# Reshaping a nanobody interface, one trial at a time

The target is hydroxyacylglutathione hydrolase from Cyanobacteriota, and the binder is a nanobody. Residues are numbered sequentially along each chain as shown, not by an antibody scheme.

Target sequence: MEIERLNALSDNYIFLLYDRAQKIAAVVDPAEPEPVFRRLEALQVDLVAIFNTHHHGDHVGANQALINRYPHLCVYGERRIAVAFRGSSCF

Starting binder, the first baseline: QVQLQESGGGLVQPGGSLRLSCAASGSSISGYILGWYRQAPGKQRELVAAINSDGNAVYADSVKGRFTISRDNAKNTVYLQMNSLKPEDTAVYYCTAFNPAAFRKYWGQGTQVTVSS

The structures are computed, and so is every verdict on whether a mutation strengthens, weakens or preserves binding; nothing here was measured.

## Trial 1: p.Ser53Tyr

The mutation p.Ser53Tyr, in CDR2 of the binder, is predicted to be strongly damaging, so the baseline stays as it is. Ser53 has no steady contact with the target, which means that no known interaction is being lost. With Tyr53 in place, the model no longer settles on a reliable placement for the binder. The bulk of the new ring may be hard to fit in this arrangement, but the contacts do not show why.

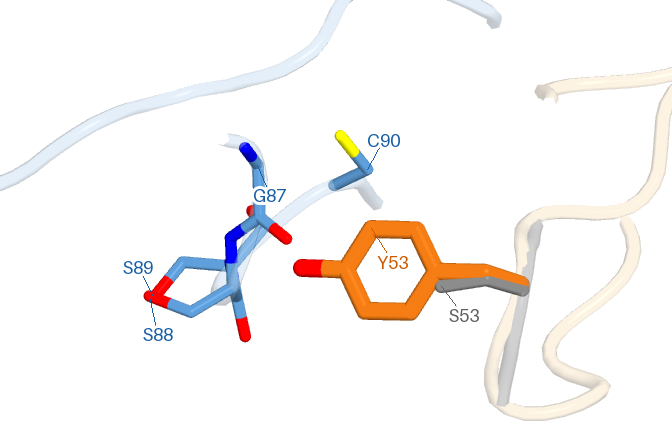
p.Ser53Tyr laid onto the earlier design's pose, with the old side chain in gray, the new one in orange and target residues Gly87, Ser88, Ser89 and Cys90 in blue. These views use one predicted model apiece and draw its polar contacts as dashes; only those that persist from model to model count as bonds in the text.

## Trial 2: p.Asn52Thr

With p.Asn52Thr, the modelled interaction gets much weaker, and the baseline is kept. Asn52 is also in CDR2. Its side chain hydrogen-bonds to the backbone of the target's Cys90 and lies against Cys90 and Phe91, at the very end of the target chain shown. Once it becomes Thr52, the binder's position is uncertain. Threonine is shorter and lacks asparagine's amide group, so it probably cannot replace that polar contact.

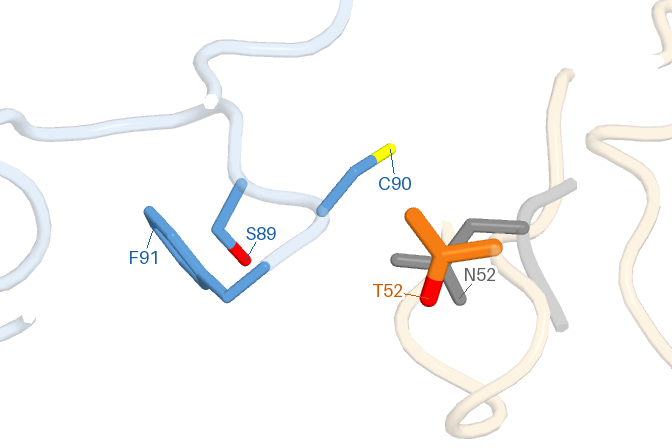
p.Asn52Thr beside target residues Ser89, Cys90 and Phe91.

## Trial 3: p.Phe103Ala

The modelled interface deteriorates badly with p.Phe103Ala, which is not carried forward. Phe103 sits in CDR3, where its ring is in contact with the target's Met1, Ile24, Ala25, Ala26 and Val48, while its backbone hydrogen-bonds to Gln22. No dependable pose remains with Ala103. A likely reason is size: alanine's single methyl group leaves most of this hydrophobic surface without a partner.

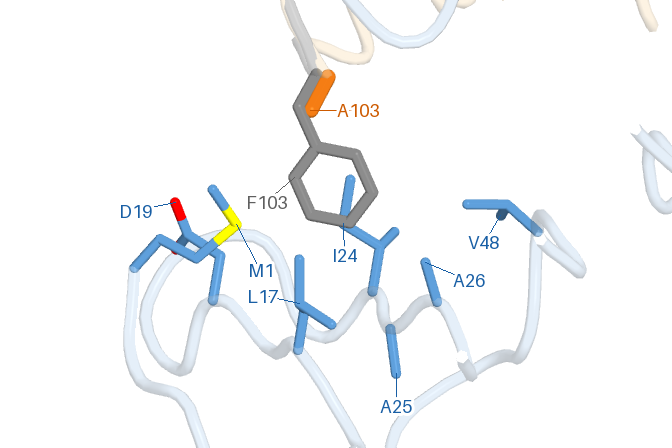
p.Phe103Ala laid onto the earlier design's pose, near target residues Met1, Leu17, Asp19, Ile24, Ala25, Ala26 and Val48.

## Trial 4: p.Phe103Val

At the same CDR3 position, p.Phe103Val is predicted to be strongly damaging, and the baseline does not change. The side chain being replaced is again the phenylalanine that meets Met1, Ile24, Ala25, Ala26 and Val48 of the target. Valine keeps the hydrophobic character but is smaller and has no ring, and the model cannot place the binder with confidence. Being greasy is apparently not enough here; size or aromaticity seems to matter too.

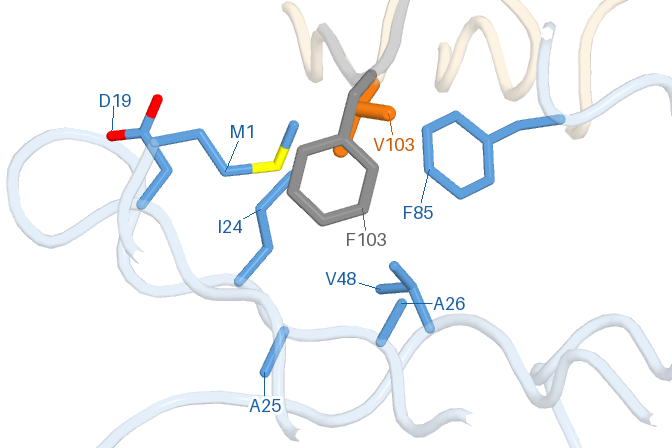
p.Phe103Val laid onto the earlier design's pose, near target residues Met1, Asp19, Ile24, Ala25, Ala26, Val48 and Phe85.

## Trial 5: p.Asn52Met

Back in CDR2, p.Asn52Met makes the modelled interaction much weaker, so Asn52 stays in the baseline. The side chain at stake is the one that hydrogen-bonds to the backbone of the target's Cys90 and rests against Cys90 and Phe91. Methionine is longer and more hydrophobic, yet the binder loses its well-defined placement. As with threonine, the amide group is gone, which may again be the cost.

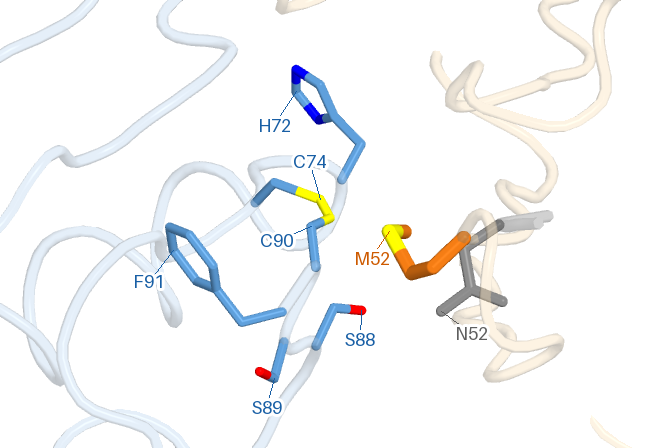
p.Asn52Met beside target residues His72, Cys74, Ser88, Ser89, Cys90 and Phe91.

## Trial 6: p.Ile33Gly, p.Ser53Tyr and p.Ala101Gln

Together, p.Ile33Gly (CDR1), p.Ser53Tyr (CDR2) and p.Ala101Gln (CDR3) improve the modelled interface, and all three enter the baseline. The binder shifts on the target. Ile33 had touched Cys74 and Phe91, whereas Gly33 only grazes Cys74 and Tyr76. Tyr53 now lies against Tyr76, while residue 101 has no steady contact before or after. Elsewhere, Phe98 gains Ala49, Pro100 gains Phe51 and Phe103 gains Leu17.

The tyrosine that failed alone in Trial 1 is thus accepted in new company. Glycine's small size may make room for the shift, but the trial cannot divide the credit among the three mutations.

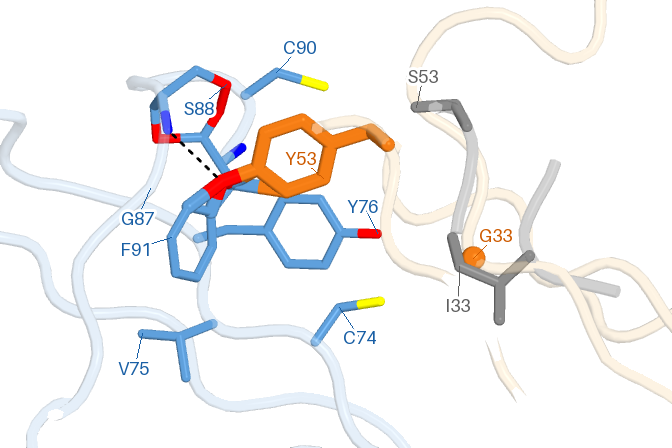
p.Ile33Gly and p.Ser53Tyr with target residues Cys74, Val75, Tyr76, Gly87, Ser88, Cys90 and Phe91.

## Trial 7: p.Phe103Pro

Tested on the new baseline, p.Phe103Pro is predicted to be strongly damaging and is dropped. Phe103 now has a wider set of target neighbours: Met1, Leu17, Tyr18, Asp19, Ile24, Ala25 and Ala26. Its backbone still hydrogen-bonds to Gln22. With Pro103 the pose becomes unreliable. Proline is smaller, not aromatic and restricts the backbone, any of which could upset this site.

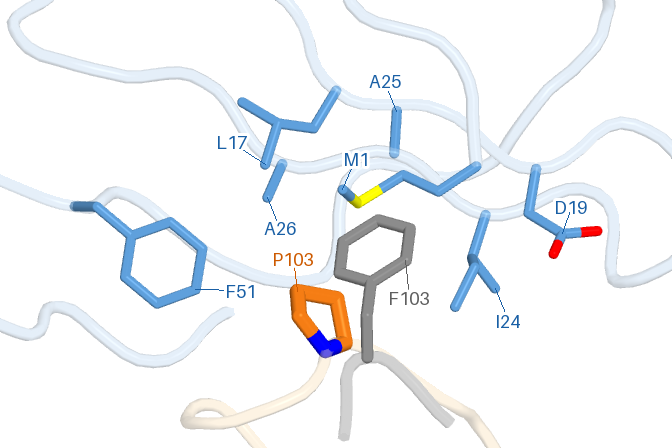
p.Phe103Pro laid onto the earlier design's pose, near target residues Met1, Leu17, Asp19, Ile24, Ala25, Ala26 and Phe51.

## Trial 8: p.Phe103Tyr

Much weaker modelled interaction is also the result of p.Phe103Tyr, and Phe103 remains in the baseline. This is the gentlest change in shape so far at the position, since tyrosine is phenylalanine with an added hydroxyl. Even so, the model finds no trustworthy placement. The surroundings, including Met1, Leu17, Ile24, Ala25 and Ala26 of the target, are largely hydrophobic, so the extra polar group is probably unwelcome.

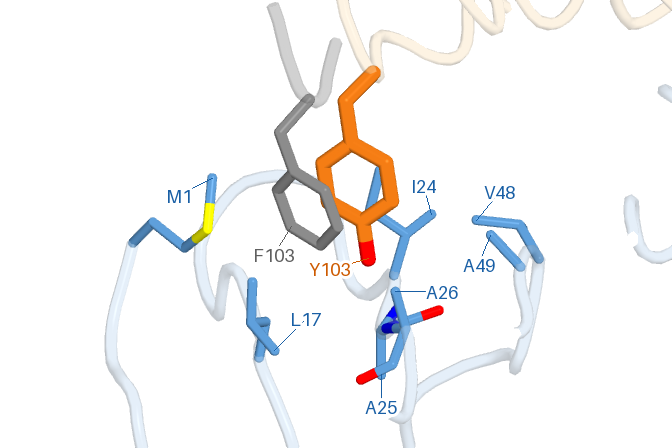
p.Phe103Tyr beside target residues Met1, Leu17, Ile24, Ala25, Ala26, Val48 and Ala49.

## Trial 9: p.Gly31Ala, p.Tyr53Phe and p.Phe103Leu

The combination of p.Gly31Ala (CDR1), p.Tyr53Phe (CDR2) and p.Phe103Leu (CDR3) is predicted to be strongly damaging; none of the three is kept. Before the change, Gly31 makes only slight contact with the target's Tyr76, Tyr53 lies against that same residue, and Phe103 fills its broad hydrophobic site. Afterwards the binder has no firm position. Leucine's lack of a ring may contribute, but the three effects cannot be separated.

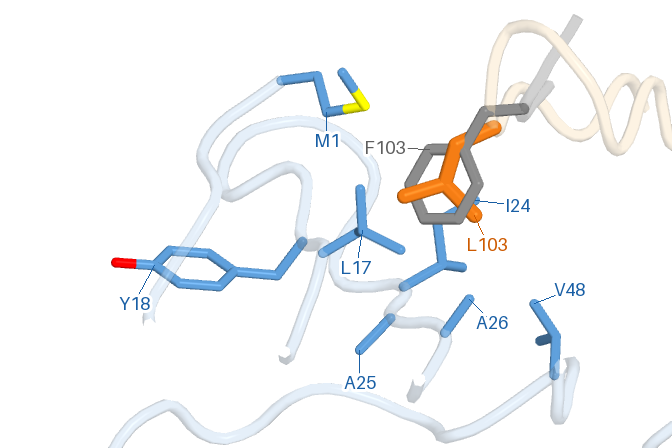
p.Phe103Leu beside target residues Met1, Leu17, Tyr18, Ile24, Ala25, Ala26 and Val48.

## Trial 10: p.Phe103Trp

A larger aromatic residue, introduced by p.Phe103Trp, makes the modelled interface deteriorate sharply, and the baseline holds. Tryptophan is both hydrophobic and aromatic, so it keeps the general character of Phe103. Its bulk is the obvious difference. The loss of a confident placement suggests that the site around Ile24, Ala25 and Ala26 of the target has little room for a bigger ring.

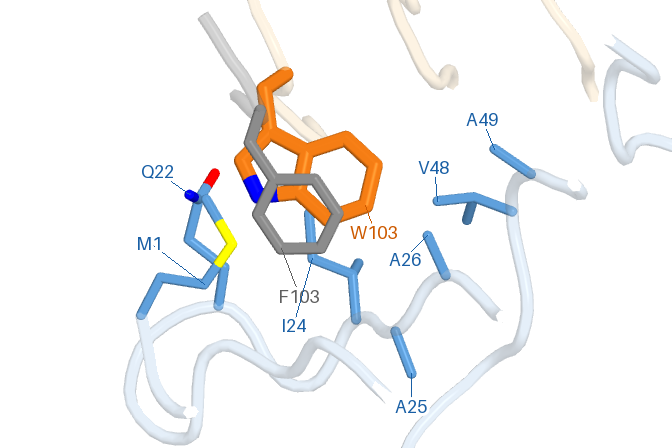
p.Phe103Trp beside target residues Met1, Gln22, Ile24, Ala25, Ala26, Val48 and Ala49.

## Trial 11: p.Phe98Glu

Elsewhere in CDR3, p.Phe98Glu is predicted to be strongly damaging and is not adopted. Phe98 lies against the target's Ile24, Val48, Ala49 and Tyr76, a mostly hydrophobic patch. Glutamate would bring a negative charge to it, and the model no longer places the binder with any certainty. The likely cost is burying that charge where no positively charged partner is among the listed contacts.

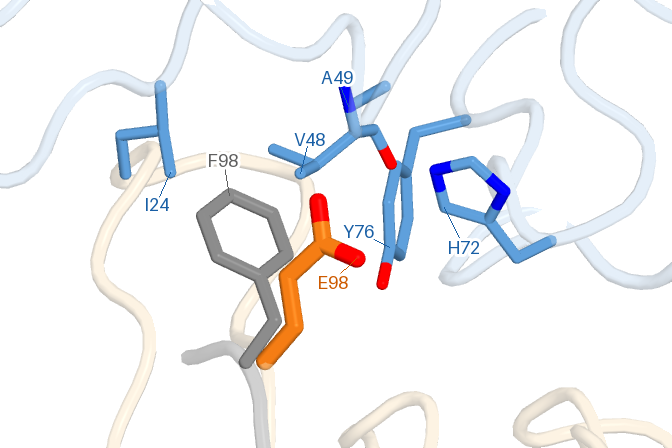
p.Phe98Glu laid onto the earlier design's pose, near target residues Ile24, Val48, Ala49, His72 and Tyr76.

## Trial 12: p.Gly31His, p.Tyr53Glu and p.Phe103Tyr

When p.Gly31His (CDR1), p.Tyr53Glu (CDR2) and p.Phe103Tyr (CDR3) are made together, the modelled interaction gets much weaker, and the baseline is unchanged. Gly31 and Tyr53 both meet the target's Tyr76, slightly in the case of Gly31. No reliable pose survives the triple change. Since p.Phe103Tyr alone is already predicted to be strongly damaging, it may account for much of the loss, though the trial does not reveal what the other two add.

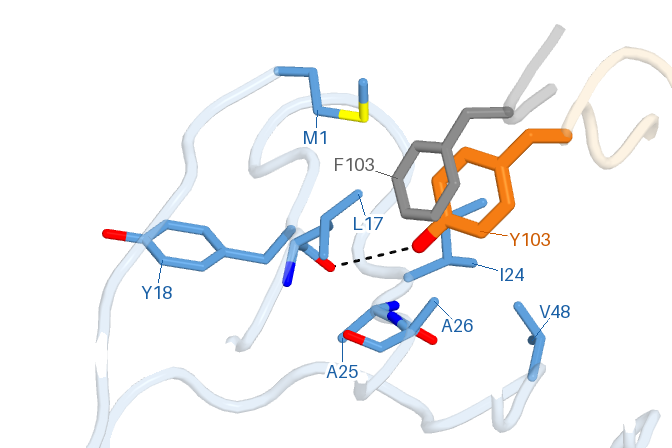
p.Phe103Tyr beside target residues Met1, Leu17, Tyr18, Ile24, Ala25, Ala26 and Val48.

## Trial 13: p.Asn56Arg

The CDR2 mutation p.Asn56Arg is predicted to be advantageous, and Arg56 joins the baseline. Asn56 makes only a passing contact with the target's Arg86, and Arg56 has no steady contact at all. The gains appear elsewhere as the binder shifts: Tyr53 reaches Arg80, Pro100 forms a backbone-to-backbone hydrogen bond with Ala82, and the side chain of Gln101 hydrogen-bonds to the backbone of Arg79. Like charges on Arg56 and Arg86 might favour the move, but the contacts do not establish this.

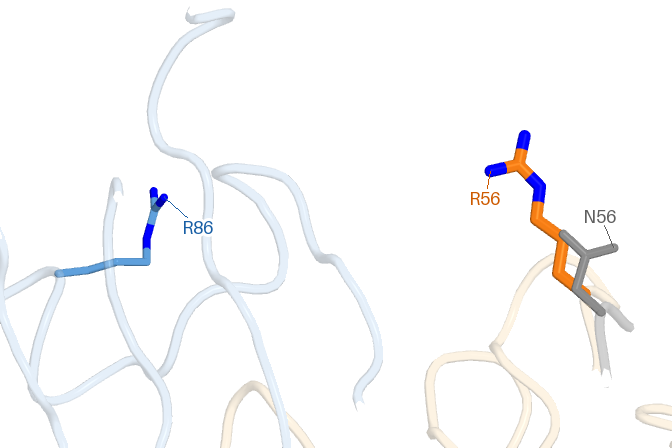
p.Asn56Arg beside target residue Arg86.

## Trial 14: p.Asn52Thr

On this baseline, p.Asn52Thr makes the modelled interaction much stronger and is carried forward. The same mutation failed in Trial 2, when Asn52 was bonded to Cys90. Now residue 52 rests against the target's Cys74 both before and after the change, so there is no such bond to lose.

Around it, the backbone of Gly31 hydrogen-bonds to Tyr76, Tyr53 reaches Cys74, and the side chain of Arg56 hydrogen-bonds to the backbone of Pro71. Phe98 loses Tyr76. Threonine's smaller, less polar side chain may suit the Cys74 contact better than asparagine's amide.

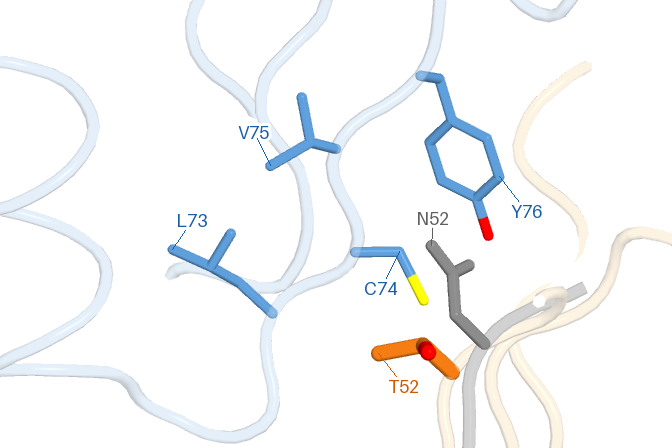
p.Asn52Thr beside target residues Leu73, Cys74, Val75 and Tyr76.

## Trial 15: p.Phe98Asn

Replacing the CDR3 ring through p.Phe98Asn is predicted to be strongly damaging, so Phe98 stays. In the current baseline it touches the target's Ile24 and Val48, both hydrophobic. Asparagine is smaller and polar, and with it the placement of the binder becomes doubtful. It carries no charge, unlike the glutamate of Trial 11, so polarity or lost size may be enough to do the harm.

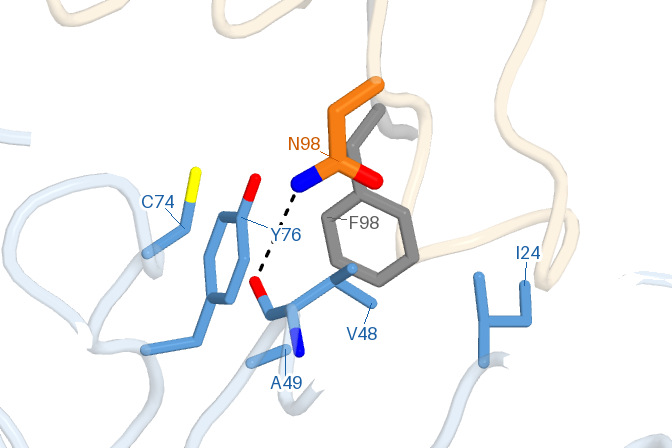
p.Phe98Asn beside target residues Ile24, Val48, Ala49, Cys74 and Tyr76.

## Trial 16: p.Arg56Val

The modelled interface deteriorates severely with p.Arg56Val, and Arg56 is retained. In the baseline, this CDR2 side chain hydrogen-bonds to the backbone of the target's Pro71 and Leu73. Val56 has no steady contact, as expected of a side chain that cannot form hydrogen bonds. The damage also spreads to CDR3: Pro100 loses its backbone bond with Ala82, and Gln101 loses both its bond to the backbone of Arg79 and its contact with Arg80.

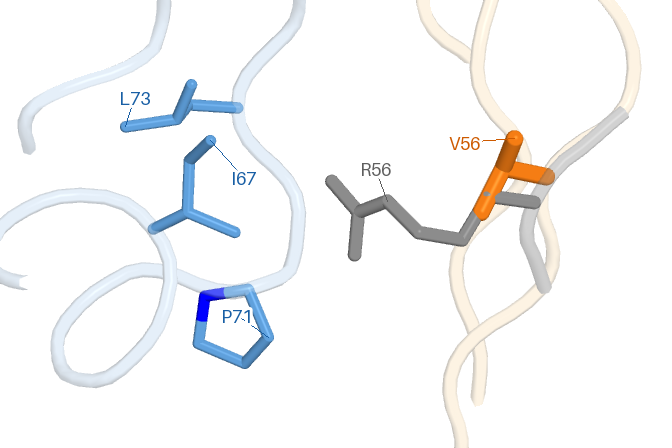
p.Arg56Val beside target residues Ile67, Pro71 and Leu73.

## Trial 17: p.Ala50Ile, p.Thr52Asp and p.Phe98Ile

Two CDR2 mutations, p.Ala50Ile and p.Thr52Asp, join p.Phe98Ile in CDR3, and the set is predicted to be strongly damaging. The baseline keeps its own residues. There, Ala50 lies against the target's His72, Thr52 against Cys74, and Phe98 against Ile24 and Val48. The changed binder has no dependable pose. Added bulk at 50, a negative charge at 52 and a lost ring at 98 are all plausible causes, and nothing here separates them.

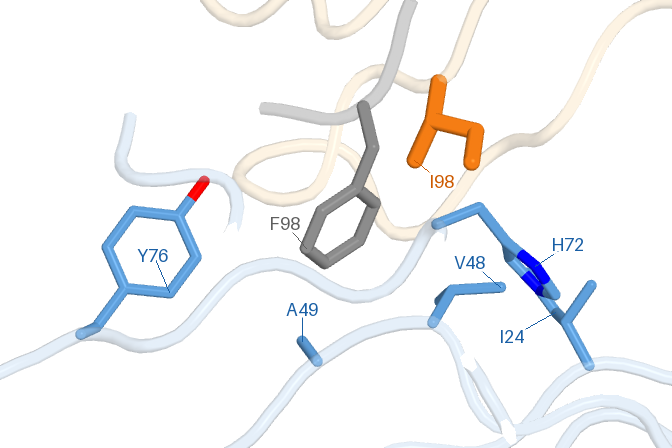
p.Phe98Ile beside target residues Ile24, Val48, Ala49, His72 and Tyr76.

## Trial 18: p.Tyr53Ala

With p.Tyr53Ala, the modelled interaction gets weaker, plainly but less drastically than in most failed trials, and Tyr53 is kept. Its side chain touches the target's Cys74, Tyr76 and Arg80 and hydrogen-bonds to the backbone of Val75. Ala53 merely brushes Cys74 and Tyr76. Phe98 gains Ala49, but Pro100 loses its backbone bond with Ala82. Alanine has neither the ring nor the hydroxyl, which probably explains the lost contacts at position 53.

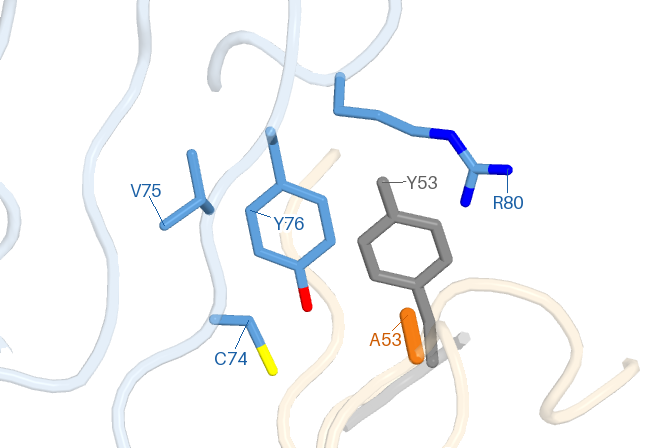
p.Tyr53Ala beside target residues Cys74, Val75, Tyr76 and Arg80.

## Trial 19: p.Phe98Leu

Though it is a hydrophobic swap, p.Phe98Leu is predicted to be strongly damaging, and the baseline stands. Leu98 keeps Val48 of the target but loses Ile24, and the binder shifts. Tyr37 gains a hydrogen bond to His72, and Lys105 a salt bridge with Asp46. Against this, Gly31 and Gly33 lose their backbone bonds to Tyr76, and Thr52 loses Cys74. Leucine, without a flat ring, seems a poor substitute.

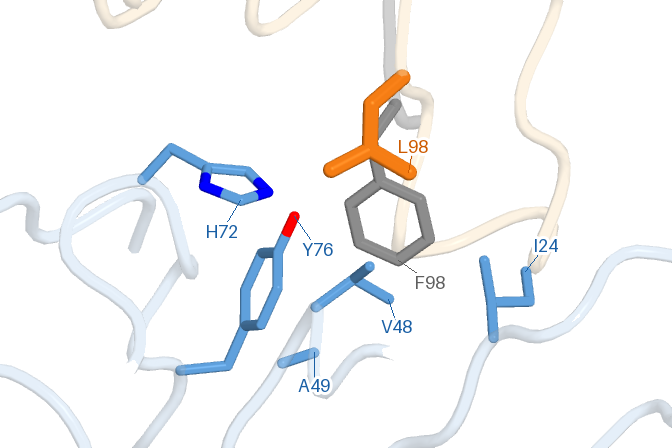
p.Phe98Leu beside target residues Ile24, Val48, Ala49, His72 and Tyr76.

## The best design

The best design overall is the baseline left standing after Trial 19. It differs from the start by p.Ile33Gly, p.Asn52Thr, p.Ser53Tyr, p.Asn56Arg and p.Ala101Gln, and its predicted interaction is much stronger than that of the starting binder.

Final binder: QVQLQESGGGLVQPGGSLRLSCAASGSSISGYGLGWYRQAPGKQRELVAAITYDGRAVYADSVKGRFTISRDNAKNTVYLQMNSLKPEDTAVYYCTAFNPQAFRKYWGQGTQVTVSS

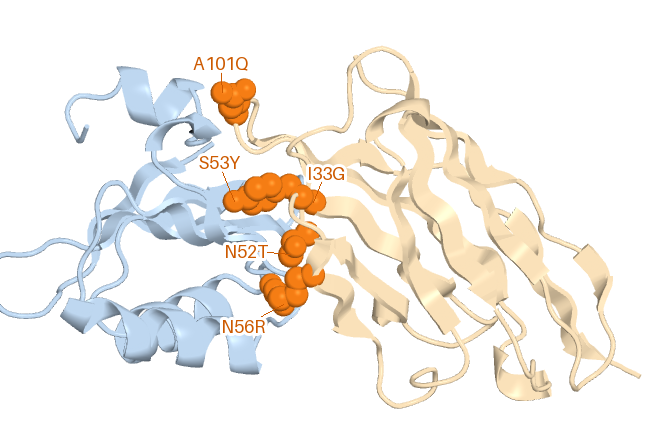
The whole final complex, with the target in pale blue, the binder in pale orange and the side chains that differ from the start as orange spheres.

## What this target wants from a binder

The predictions favor phenylalanine at 103 above all. It faces a mostly hydrophobic site formed by the target's Met1, Leu17, Ile24, Ala25, Ala26 and neighbours. Every replacement tried there fares far worse, whether smaller, larger or just one hydroxyl different, although leucine was tested only in combination.

Position 98 also favors phenylalanine, set against Ile24 and Val48. Charged glutamate, polar asparagine and ring-free leucine each fail on their own; isoleucine fails in company, so its own effect is unknown.

In CDR2, position 53 favors a tyrosine that can meet Cys74, Tyr76 and Arg80 and hydrogen-bond to the backbone of Val75. This holds only in the shifted pose, since the same tyrosine fails in the starting design. Position 56 favors arginine, whose side chain bonds to the backbone of Pro71 and Leu73; valine cannot do this. Position 52 favors threonine near Cys74, but only once the binder has moved away from Cys90.

Some lessons are less certain. Gly31 and Gly33 offer backbone bonds to Tyr76, and Gln101 meets Arg79 and Arg80, yet no trial isolates glycine at 33 or glutamine at 101. Changes at 31 and 50 were likewise tested only in groups.

The predictions advise against polar or charged groups at 98, any departure from phenylalanine at 103, and loss of the hydrogen-bonding side chain at 56. They also show that a mutation's value depends on the pose around it: one that fails on an early baseline can merit another trial after the binder shifts.